The target is a ribosomal protein S18 acetylase RimI-like enzyme from Weeksellaceae.

Target sequence: MEVIFAKTRNEMNVEYIHDYLTTSYWNKGITLEKVQKCIDNSLNFGIFINQKQIGYARVLTDFVRFAYLMDVFIDPNQQGRGYGKLLMEYVLEDEELKSLPGMLLATKDAHSLYEKFGFKKFTEENNSKFMILKRPD

Starting nanobody, numbered sequentially along the chain: EVQLVESGGGLVQAGESLRLSCAASGSISRIDYFGWYRQPPGKQREGVAAIVDDVTIDYAESVKGRFAISKANAKNTVYLQMNSLRPEDTAVYYCKVIKGGRDYWGQGTQVTVSS

In silico complex, binder last:
Amino acid sequence: MEVIFAKTRNEMNVEYIHDYLTTSYWNKGITLEKVQKCIDNSLNFGIFINQKQIGYARVLTDFVRFAYLMDVFIDPNQQGRGYGKLLMEYVLEDEELKSLPGMLLATKDAHSLYEKFGFKKFTEENNSKFMILKRPD
Amino acid sequence: EVQLVESGGGLVQAGESLRLSCAASGSISRIDYFGWYRQPPGKQREGVAAIVDDVTIDYAESVKGRFAISKANAKNTVYLQMNSLRPEDTAVYYCKVIKGGRDYWGQGTQVTVSS
């Protein structure tokens, strides 16, 4: 068995990534075309076993100041086997991302997982610095 | 910044056993993956066995039941026990670790199995 990481867009299995994301709670119903657009505009990180993709993460970044981690997943059949840690380390040790001030993410229920990698919830002081514009549906 | 040294290779007869060792040194904290690979003569390198984050052990189909990977954490050493060796197991065997998303490889050790 062979474990490989990849970062280039043409190494990503777009159909596999779409199949997972379109049933996820945060991207239910996303189209293949929208997934391709996300891939085209982000840094992509893949983990593969025997030439089959088993996990994915992407980071939206300007390579200077802002980085936002999204769409992190491991194939359900491969979860609990240590591959998520390998993928997260691959993302966090990327030279372009490692040189940035930090990285944001949003999660519904995986806070304790990301805290293991050094992510921290916002303090009350930091939380007050963010504002949101919500668009009507 | 991780150095790997394989040992234990040699010439054996078909049906015999051999145990390979891979000692890791240098910046060895937080190694997430230990694996054995092999490159048969004239062929591409292929995966043999792996320990993933001390959680999962996987084997190539061709070696299941004959080979066993193990780790001695106190010595930062991974082993490959190879039983019931066959001529097709002849290869240079390589140790690989993954630390912080980066691959580190040993120099390899030759295993030759004669009929």
């Amino acid at each position: 068995m062979e474990v490989i990481f990849a970062k280039t867009r043409n190494e990503m299995n777009v159909e596999y990534i779409h199949d997972y994301l379109t049933t996820s709670y945060w991207n239910k119903g996303i189209t293949l075309e929208k997934v391709q657009k996300c891939i085209d505009n982000s840094l992509n990180f893949g983990i593969f076993i025997n030439q089959k993709q088993i996990g994915y993460a992407r980071v939206l970044t300007d390579f200077v100041r802002f980085a936002y981690l999204m769409d992190v997943f491991i194939d359900p059949n491969q979860q609990g086997r240590g591959y998520g840690k390998l993928l997260m380390e691959y993302v966090l040790e990327d030279e372009e991302l490692k040189s940035l001030p930090g990285m944001l993410l949003a999660t519904k229920d995986a806070h304790s997982l990301y805290e293991k990698f050094g992510f921290k919830k916002f303090t009350e002081e930091n939380n007050s610095k963010f504002m949101i514009l919500k668009r009507p549906d | 910044e991780v150095q790997l040294v394989e040992s234990g290779g040699g010439l054996v007869q078909a049906g015999e056993s051999l145990r390979l060792s891979c000692a890791a040194s240098g910046s060895i904290s937080r190694i997430d993956y230990f694996g054995w690979y092999r490159q048969p003569p004239g062929k591409q390198r292929e995966g043999v066995a792996a320990i993933v984050d001390d959680v999962t052990i996987d084997y190539a189909e061709s070696v299941k039941g004959r080979f066993a990977i193990s780790k001695a954490n106190a010595k930062n050493t991974v082993y490959l026990q190879m039983n019931s060796l066959r001529p097709e197991d002849t290869a240079v065997y390589y140790c690989k670790v993954i630390k912080g998303g980066r691959d580190y490889w040993g120099q390899g050790t030759q295993v030759t199995v004669s009929s």

All structures and effects on binding described here are computed estimates, and none has been tested by experiment.

## Mutant 1: Thr56Asn + Ile98Gln

The starting nanobody is our first reference. Its Thr56, in CDR2, rests on target Arg81 and hydrogen-bonds to that residue's backbone, while Ile98, in CDR3, lies against target Val3 and Phe5.

The mutant ranks far worse. It has no reliable modeled pose, so its contacts are unknown. A polar glutamine may suit the hydrophobic Val3 and Phe5 poorly, but the two swaps cannot be judged separately.

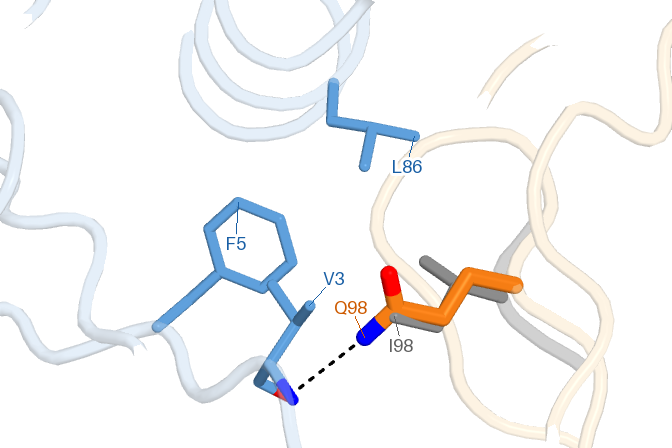
Ile98Gln beside target Val3, Phe5 and Leu86, with the old side chain in gray, the new one in orange and target residues in blue. Each close-up shows one of several predicted models, with close polar atoms joined by dashes; a bond that most other predictions lack is treated as absent in the text.

## Mutant 2: Asp53Lys

Binder Asp53, in CDR2, sits against target Lys85 and forms a salt bridge with it.

Predicted affinity falls sharply, and the binder can no longer be placed with confidence. The likely reason is that reversing the charge turns an attraction into repulsion between two lysines.

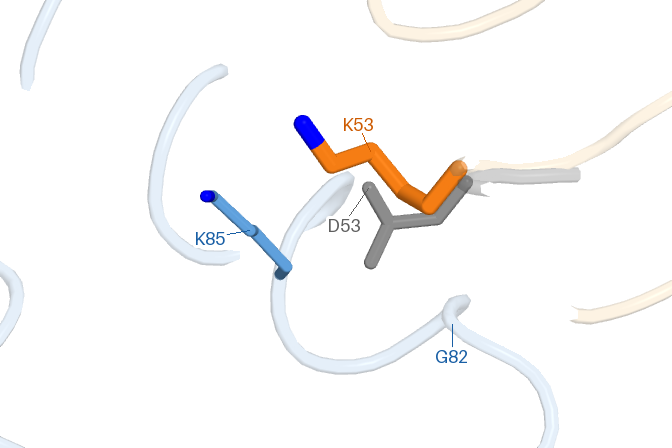
Asp53Lys near target Gly82 and Lys85.

## Mutant 3: Asp53Tyr + Lys96Asp

Here binder Asp53, the partner of target Lys85, becomes a neutral aromatic residue. Lys96 in CDR3, which hydrogen-bonds to the backbone of target Val3, becomes an acid.

This pair is far inferior by the score and yields no trustworthy pose. Tyrosine cannot form the salt bridge, and a charged aspartate side chain cannot donate a hydrogen bond as lysine does. Either loss could be responsible.

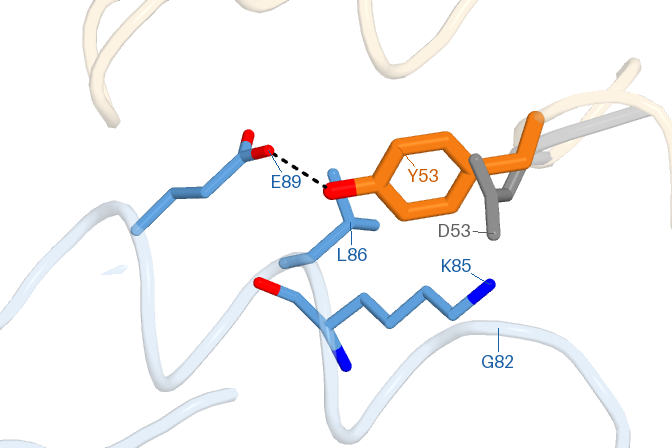
Asp53Tyr with target Gly82, Lys85, Leu86 and Glu89.

## Mutant 4: Asp32Thr

Binder Asp32, in CDR1, touches Lys85 and Leu86 on a target helix. It forms a salt bridge with Lys85 but also lies near the target's negatively charged Glu89.

Predicted affinity rises, and this mutant becomes the reference. Thr32 still touches Lys85 and Leu86 and now hydrogen-bonds to Glu89. Relief from acid-to-acid repulsion probably outweighs the lost salt bridge. The gain comes despite losses elsewhere, including the bridge from binder Asp58 to target Arg81.

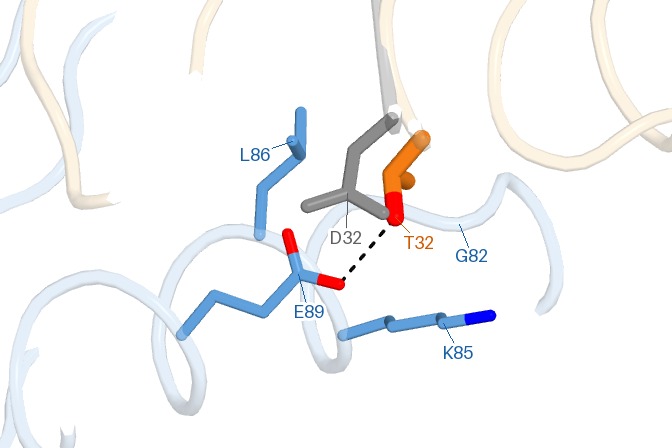
Asp32Thr facing target Lys85, Leu86 and Glu89.

## Mutant 5: Tyr59His

Binder Tyr59, in CDR2, makes no lasting contact with the target.

With histidine here, the design ranks worse than the reference. His59 lies against target Met1 and hydrogen-bonds to its backbone, but binder Thr56 loses its hold on target Arg81. The new contact may come at the expense of a more useful one.

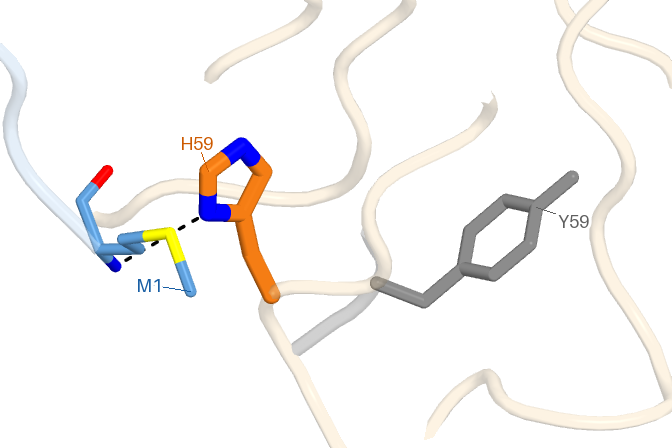
Tyr59His next to target Met1.

## Mutant 6: Thr56Asn + Arg102Gly

Binder Thr56 touches target Arg81 and bonds to its backbone. Arg102, in CDR3, has no consistent partner on the target.

The mutant is inferior by the score. Asn56 keeps both interactions with Arg81, Gly102 remains unengaged, and binder Tyr33 gains contact with target Val3. These contacts do not explain the decline.

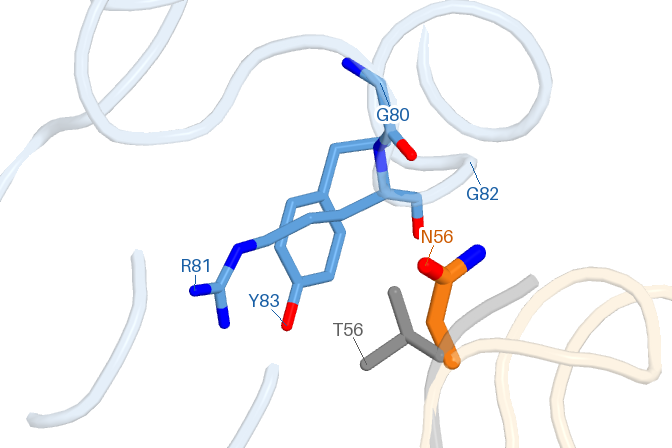
Thr56Asn alongside target Gly80, Arg81, Gly82 and Tyr83.

## Mutant 7: Ile28Ser + Gly100Ala

Binder Ile28, in CDR1, has no stable target contact, and Gly100, in CDR3, only grazes target Glu89, Tyr90 and Glu93.

Predicted affinity is essentially unchanged, so neither swap is kept. Ser28 finds no partner, while the methyl group of Ala100 meets Glu93. So small an added contact may be worth little.

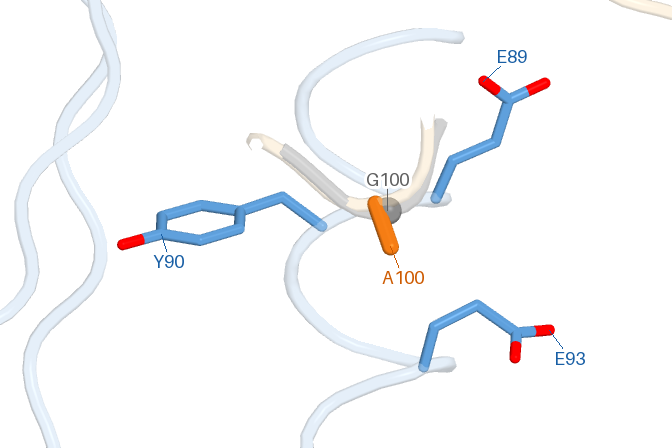
Gly100Ala near target Glu89, Tyr90 and Glu93.

## Mutant 8: Thr32Tyr + Thr56Tyr

Two small binder residues become aromatic. Thr32 touches target Lys85 and Leu86 and hydrogen-bonds to Glu89, while Thr56 engages target Arg81 and its backbone.

The double mutant is superior by the score and becomes the reference. Tyr32 gives up the hydrogen bond but spreads across target Lys85, Leu86, Glu89 and Phe117. Tyr56 hydrogen-bonds to target Arg81 and lies against both it and Tyr83. In addition, binder Ile98 reaches target Leu86, and binder Lys99 meets target Glu89.

The rings probably help by covering more surface, including the nonpolar stems of charged side chains, without returning an acid to position 32. Neither swap can be credited alone.

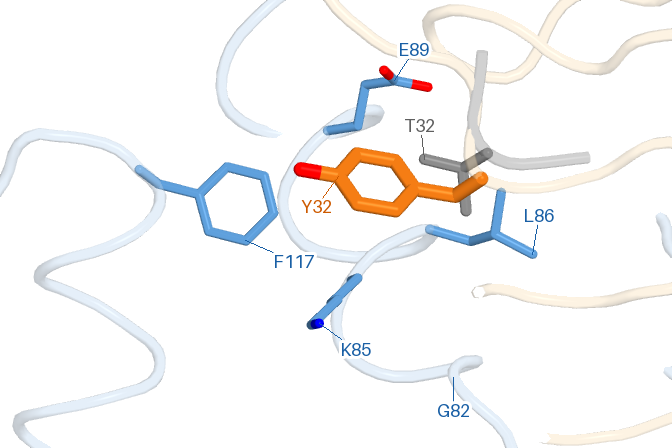
Thr32Tyr among target Lys85, Leu86, Glu89 and Phe117.

## Mutant 9: Tyr56Arg + Ile98Asp

Both swaps introduce charge. Binder Tyr56 contacts target Arg81 and Tyr83, and binder Ile98 covers target Val3, Phe5 and Leu86.

Predicted affinity falls steeply, and no dependable pose emerges. There are two plausible causes: Arg56 would bring a positive charge toward Arg81, and Asp98 would have to shed water to sit on a hydrophobic patch.

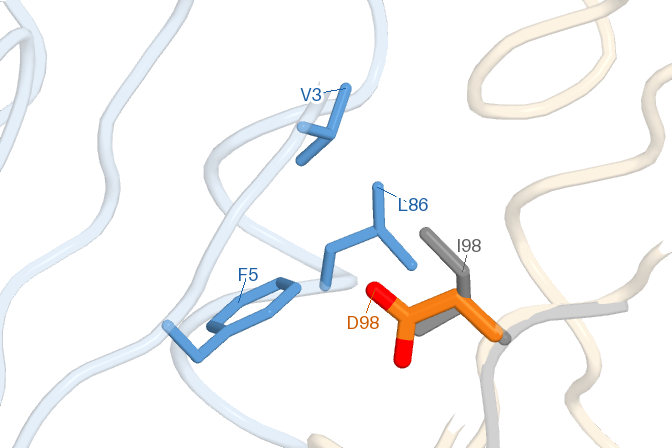
Ile98Asp laid onto the reference pose, with target Val3, Phe5 and Leu86.

## Mutant 10: Gly101Ile

Binder Gly101, in CDR3, makes only glancing contact with target Phe5 and Tyr90.

The isoleucine mutant ranks worse. Ile101 reaches target Tyr90, Glu93 and Glu95, and binder Arg30 gains a salt bridge to target Glu89. However, binder Lys99 loses its own bridge to Glu89, and binder Tyr32 leaves target Phe117. A branched residue in place of flexible glycine may shift the loop and disturb better interactions.

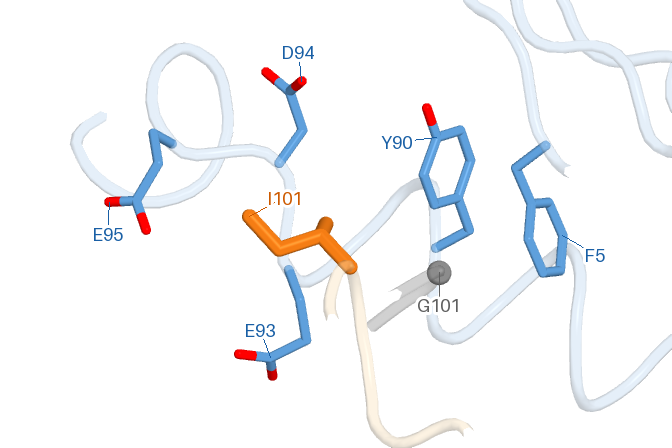
Gly101Ile with target Phe5, Tyr90, Glu93 and Glu95.

## Mutant 11: Val55Glu + Tyr56Trp

These CDR2 neighbors both touch target Arg81. Tyr56 also hydrogen-bonds to it and contacts target Tyr83.

The mutant ranks level with the reference and is not carried forward. Glu55 touches target Gly80 and Arg81, bonds to the Gly82 backbone and forms a salt bridge with Lys85. Trp56 stays on Arg81 but lacks the hydrogen bond and the Tyr83 contact. Gains at one position may cancel losses at the other.

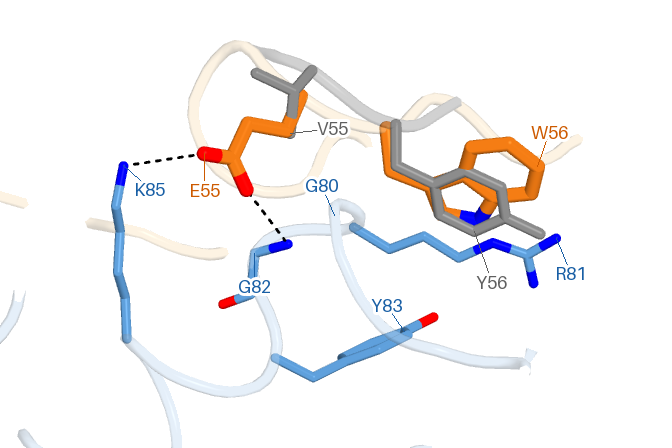
Val55Glu + Tyr56Trp beside target Gly80, Arg81, Gly82, Tyr83 and Lys85.

## Mutant 12: Gly100Ala

This swap now appears alone, in a reference where the backbone of binder Gly100 hydrogen-bonds to target Glu89.

Predicted affinity holds about steady, and the reference stays. Ala100 preserves the bond and touches target Glu93, while binder Lys99 loses its salt bridge to Glu93. As in mutant 7, there seems to be room for a methyl group but no net benefit.

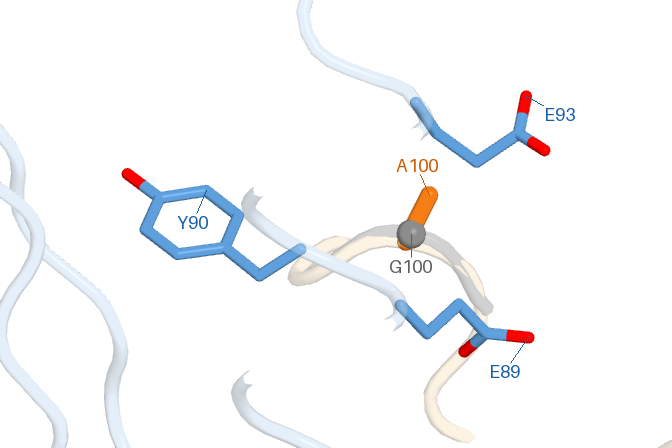
Gly100Ala facing target Glu89, Tyr90 and Glu93.

## Mutant 13: Tyr56Glu + Asp58Met

Binder Tyr56 bonds to target Arg81 and lies against it and Tyr83. Asp58, also in CDR2, touches target Met1.

By the score, this combination is inferior. Glu56 forms a salt bridge with Arg81 but does not reach Tyr83, Met58 stays on Met1, and binder Ile98 loses target Leu86. A charge pair may be a poor trade for the ring's packing, although the swap at 58 could also contribute.

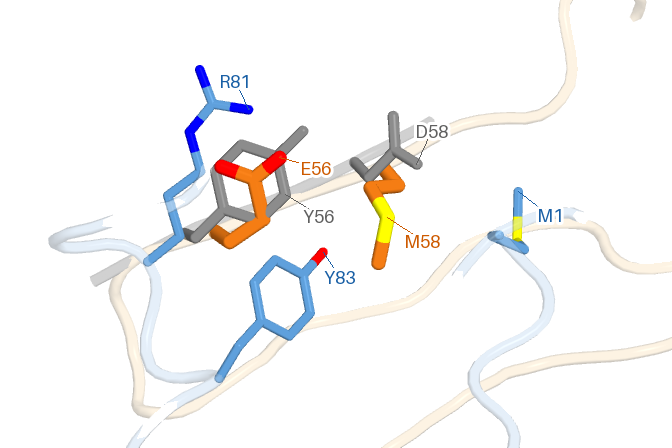
Tyr56Glu + Asp58Met near target Met1, Arg81 and Tyr83.

## Mutant 14: Tyr56Ser + Ile98Ser

Two large binder side chains shrink: Tyr56, on target Arg81 and Tyr83, and Ile98, on target Val3, Phe5 and Leu86.

The result is a large fall in predicted affinity. Ser56 touches Arg81 and bonds to its backbone, while Ser98 merely brushes target Phe5 and Glu89. Since Ser56 behaves much like the original threonine, lost hydrophobic packing at 98 is the stronger suspect, though it is not isolated here.

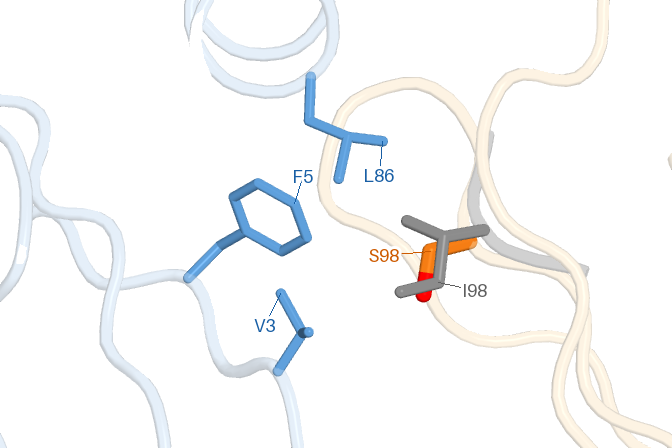
Ile98Ser opposite target Val3, Phe5 and Leu86.

## Mutant 15: Val52Trp

Binder Val52, in CDR2, fits against target Gly82 and Tyr83.

Tryptophan here ranks far worse. Trp52 contacts target Met1, Arg81 and Tyr83, but binder residues Tyr33, Val55 and Tyr56 lose target Val3, Arg81 and Tyr83, respectively. The indole is probably too bulky for this spot and pries its neighbors away from the target.

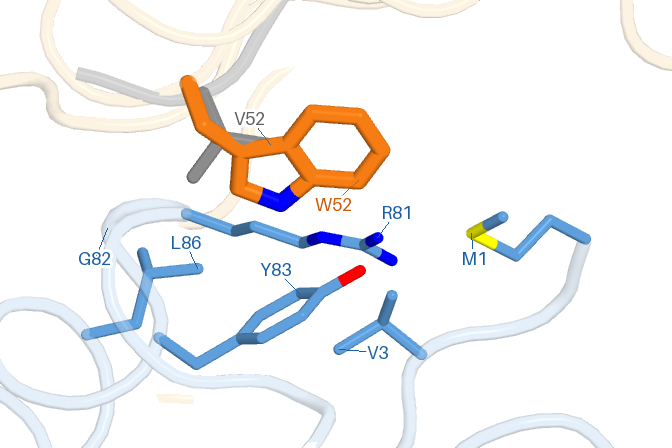
Val52Trp among target Met1, Val3, Arg81, Gly82 and Tyr83.

## Mutant 16: Tyr59Lys

In the current reference, binder Tyr59 just skims target Met1.

The mutant is comparable by the score and is not kept. Lys59 makes no persistent target contact, and the other interactions survive. This suggests that the tyrosine contributes little directly, and that histidine's earlier cost comes from disturbing position 56, although the references differ.

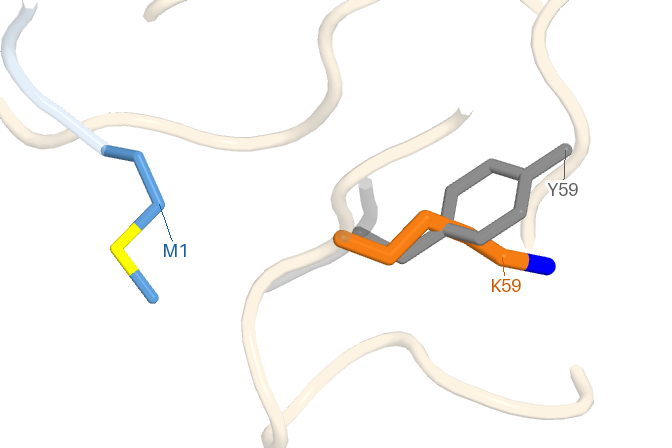
Tyr59Lys next to target Met1.

## Mutant 17: Asp58Leu

Binder Asp58, which rests on target Met1, becomes a nonpolar residue of similar shape.

Predicted affinity hardly moves, leaving the reference in place. Leu58 has only faint contact with target Met1 and Tyr83, and binder Asp53 gains contact with target Gly82. The charge at 58 appears dispensable, perhaps because it forms no salt bridge in this reference.

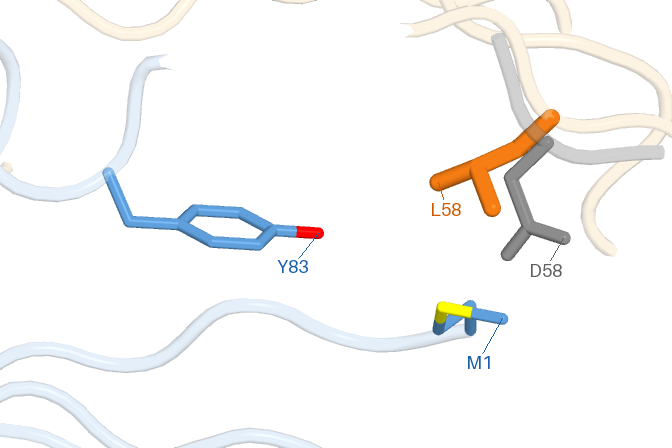
Asp58Leu near target Met1 and Tyr83.

## What the target wants from a binder

The best design is mutant 8, which differs from the start by Asp32Tyr + Thr56Tyr. It ranks far better than the starting nanobody, and its interface is predicted with confidence.

Final sequence: EVQLVESGGGLVQAGESLRLSCAASGSISRIYYFGWYRQPPGKQREGVAAIVDDVYIDYAESVKGRFAISKANAKNTVYLQMNSLRPEDTAVYYCKVIKGGRDYWGQGTQVTVSS

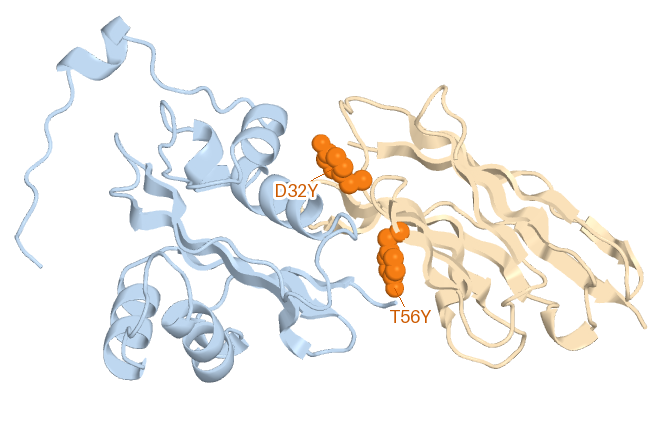
The final complex, with the target in pale blue, the binder in pale orange and the changed side chains, Tyr32 and Tyr56, as orange spheres.

The predictions favor broad packing by uncharged side chains. Binder position 32 does better without an acid near target Glu89, and the best design pairs a tyrosine there, reaching from target Lys85 to Phe117, with another at 56 against target Arg81 and Tyr83. Binder Ile98, helped by Tyr33, covers the target's hydrophobic patch of Val3, Phe5 and Leu86. Every mutant with a polar or charged residue at 98 ranks far worse, though each also carries a swap at 56.

Around this packing, the models favor complementary charges. An acid at binder position 53, facing target Lys85, has the clearest support. Binder Lys99 also pairs with target Glu89 and Glu93, though no swap tests it. Positions 58, 59 and 100 tolerate some change without a predicted gain.

The predictions argue against a positive charge at 53 and against added bulk at 52 or 101, where valine and glycine do better. A new contact is no assurance of higher predicted affinity, especially when it displaces interactions that are already there.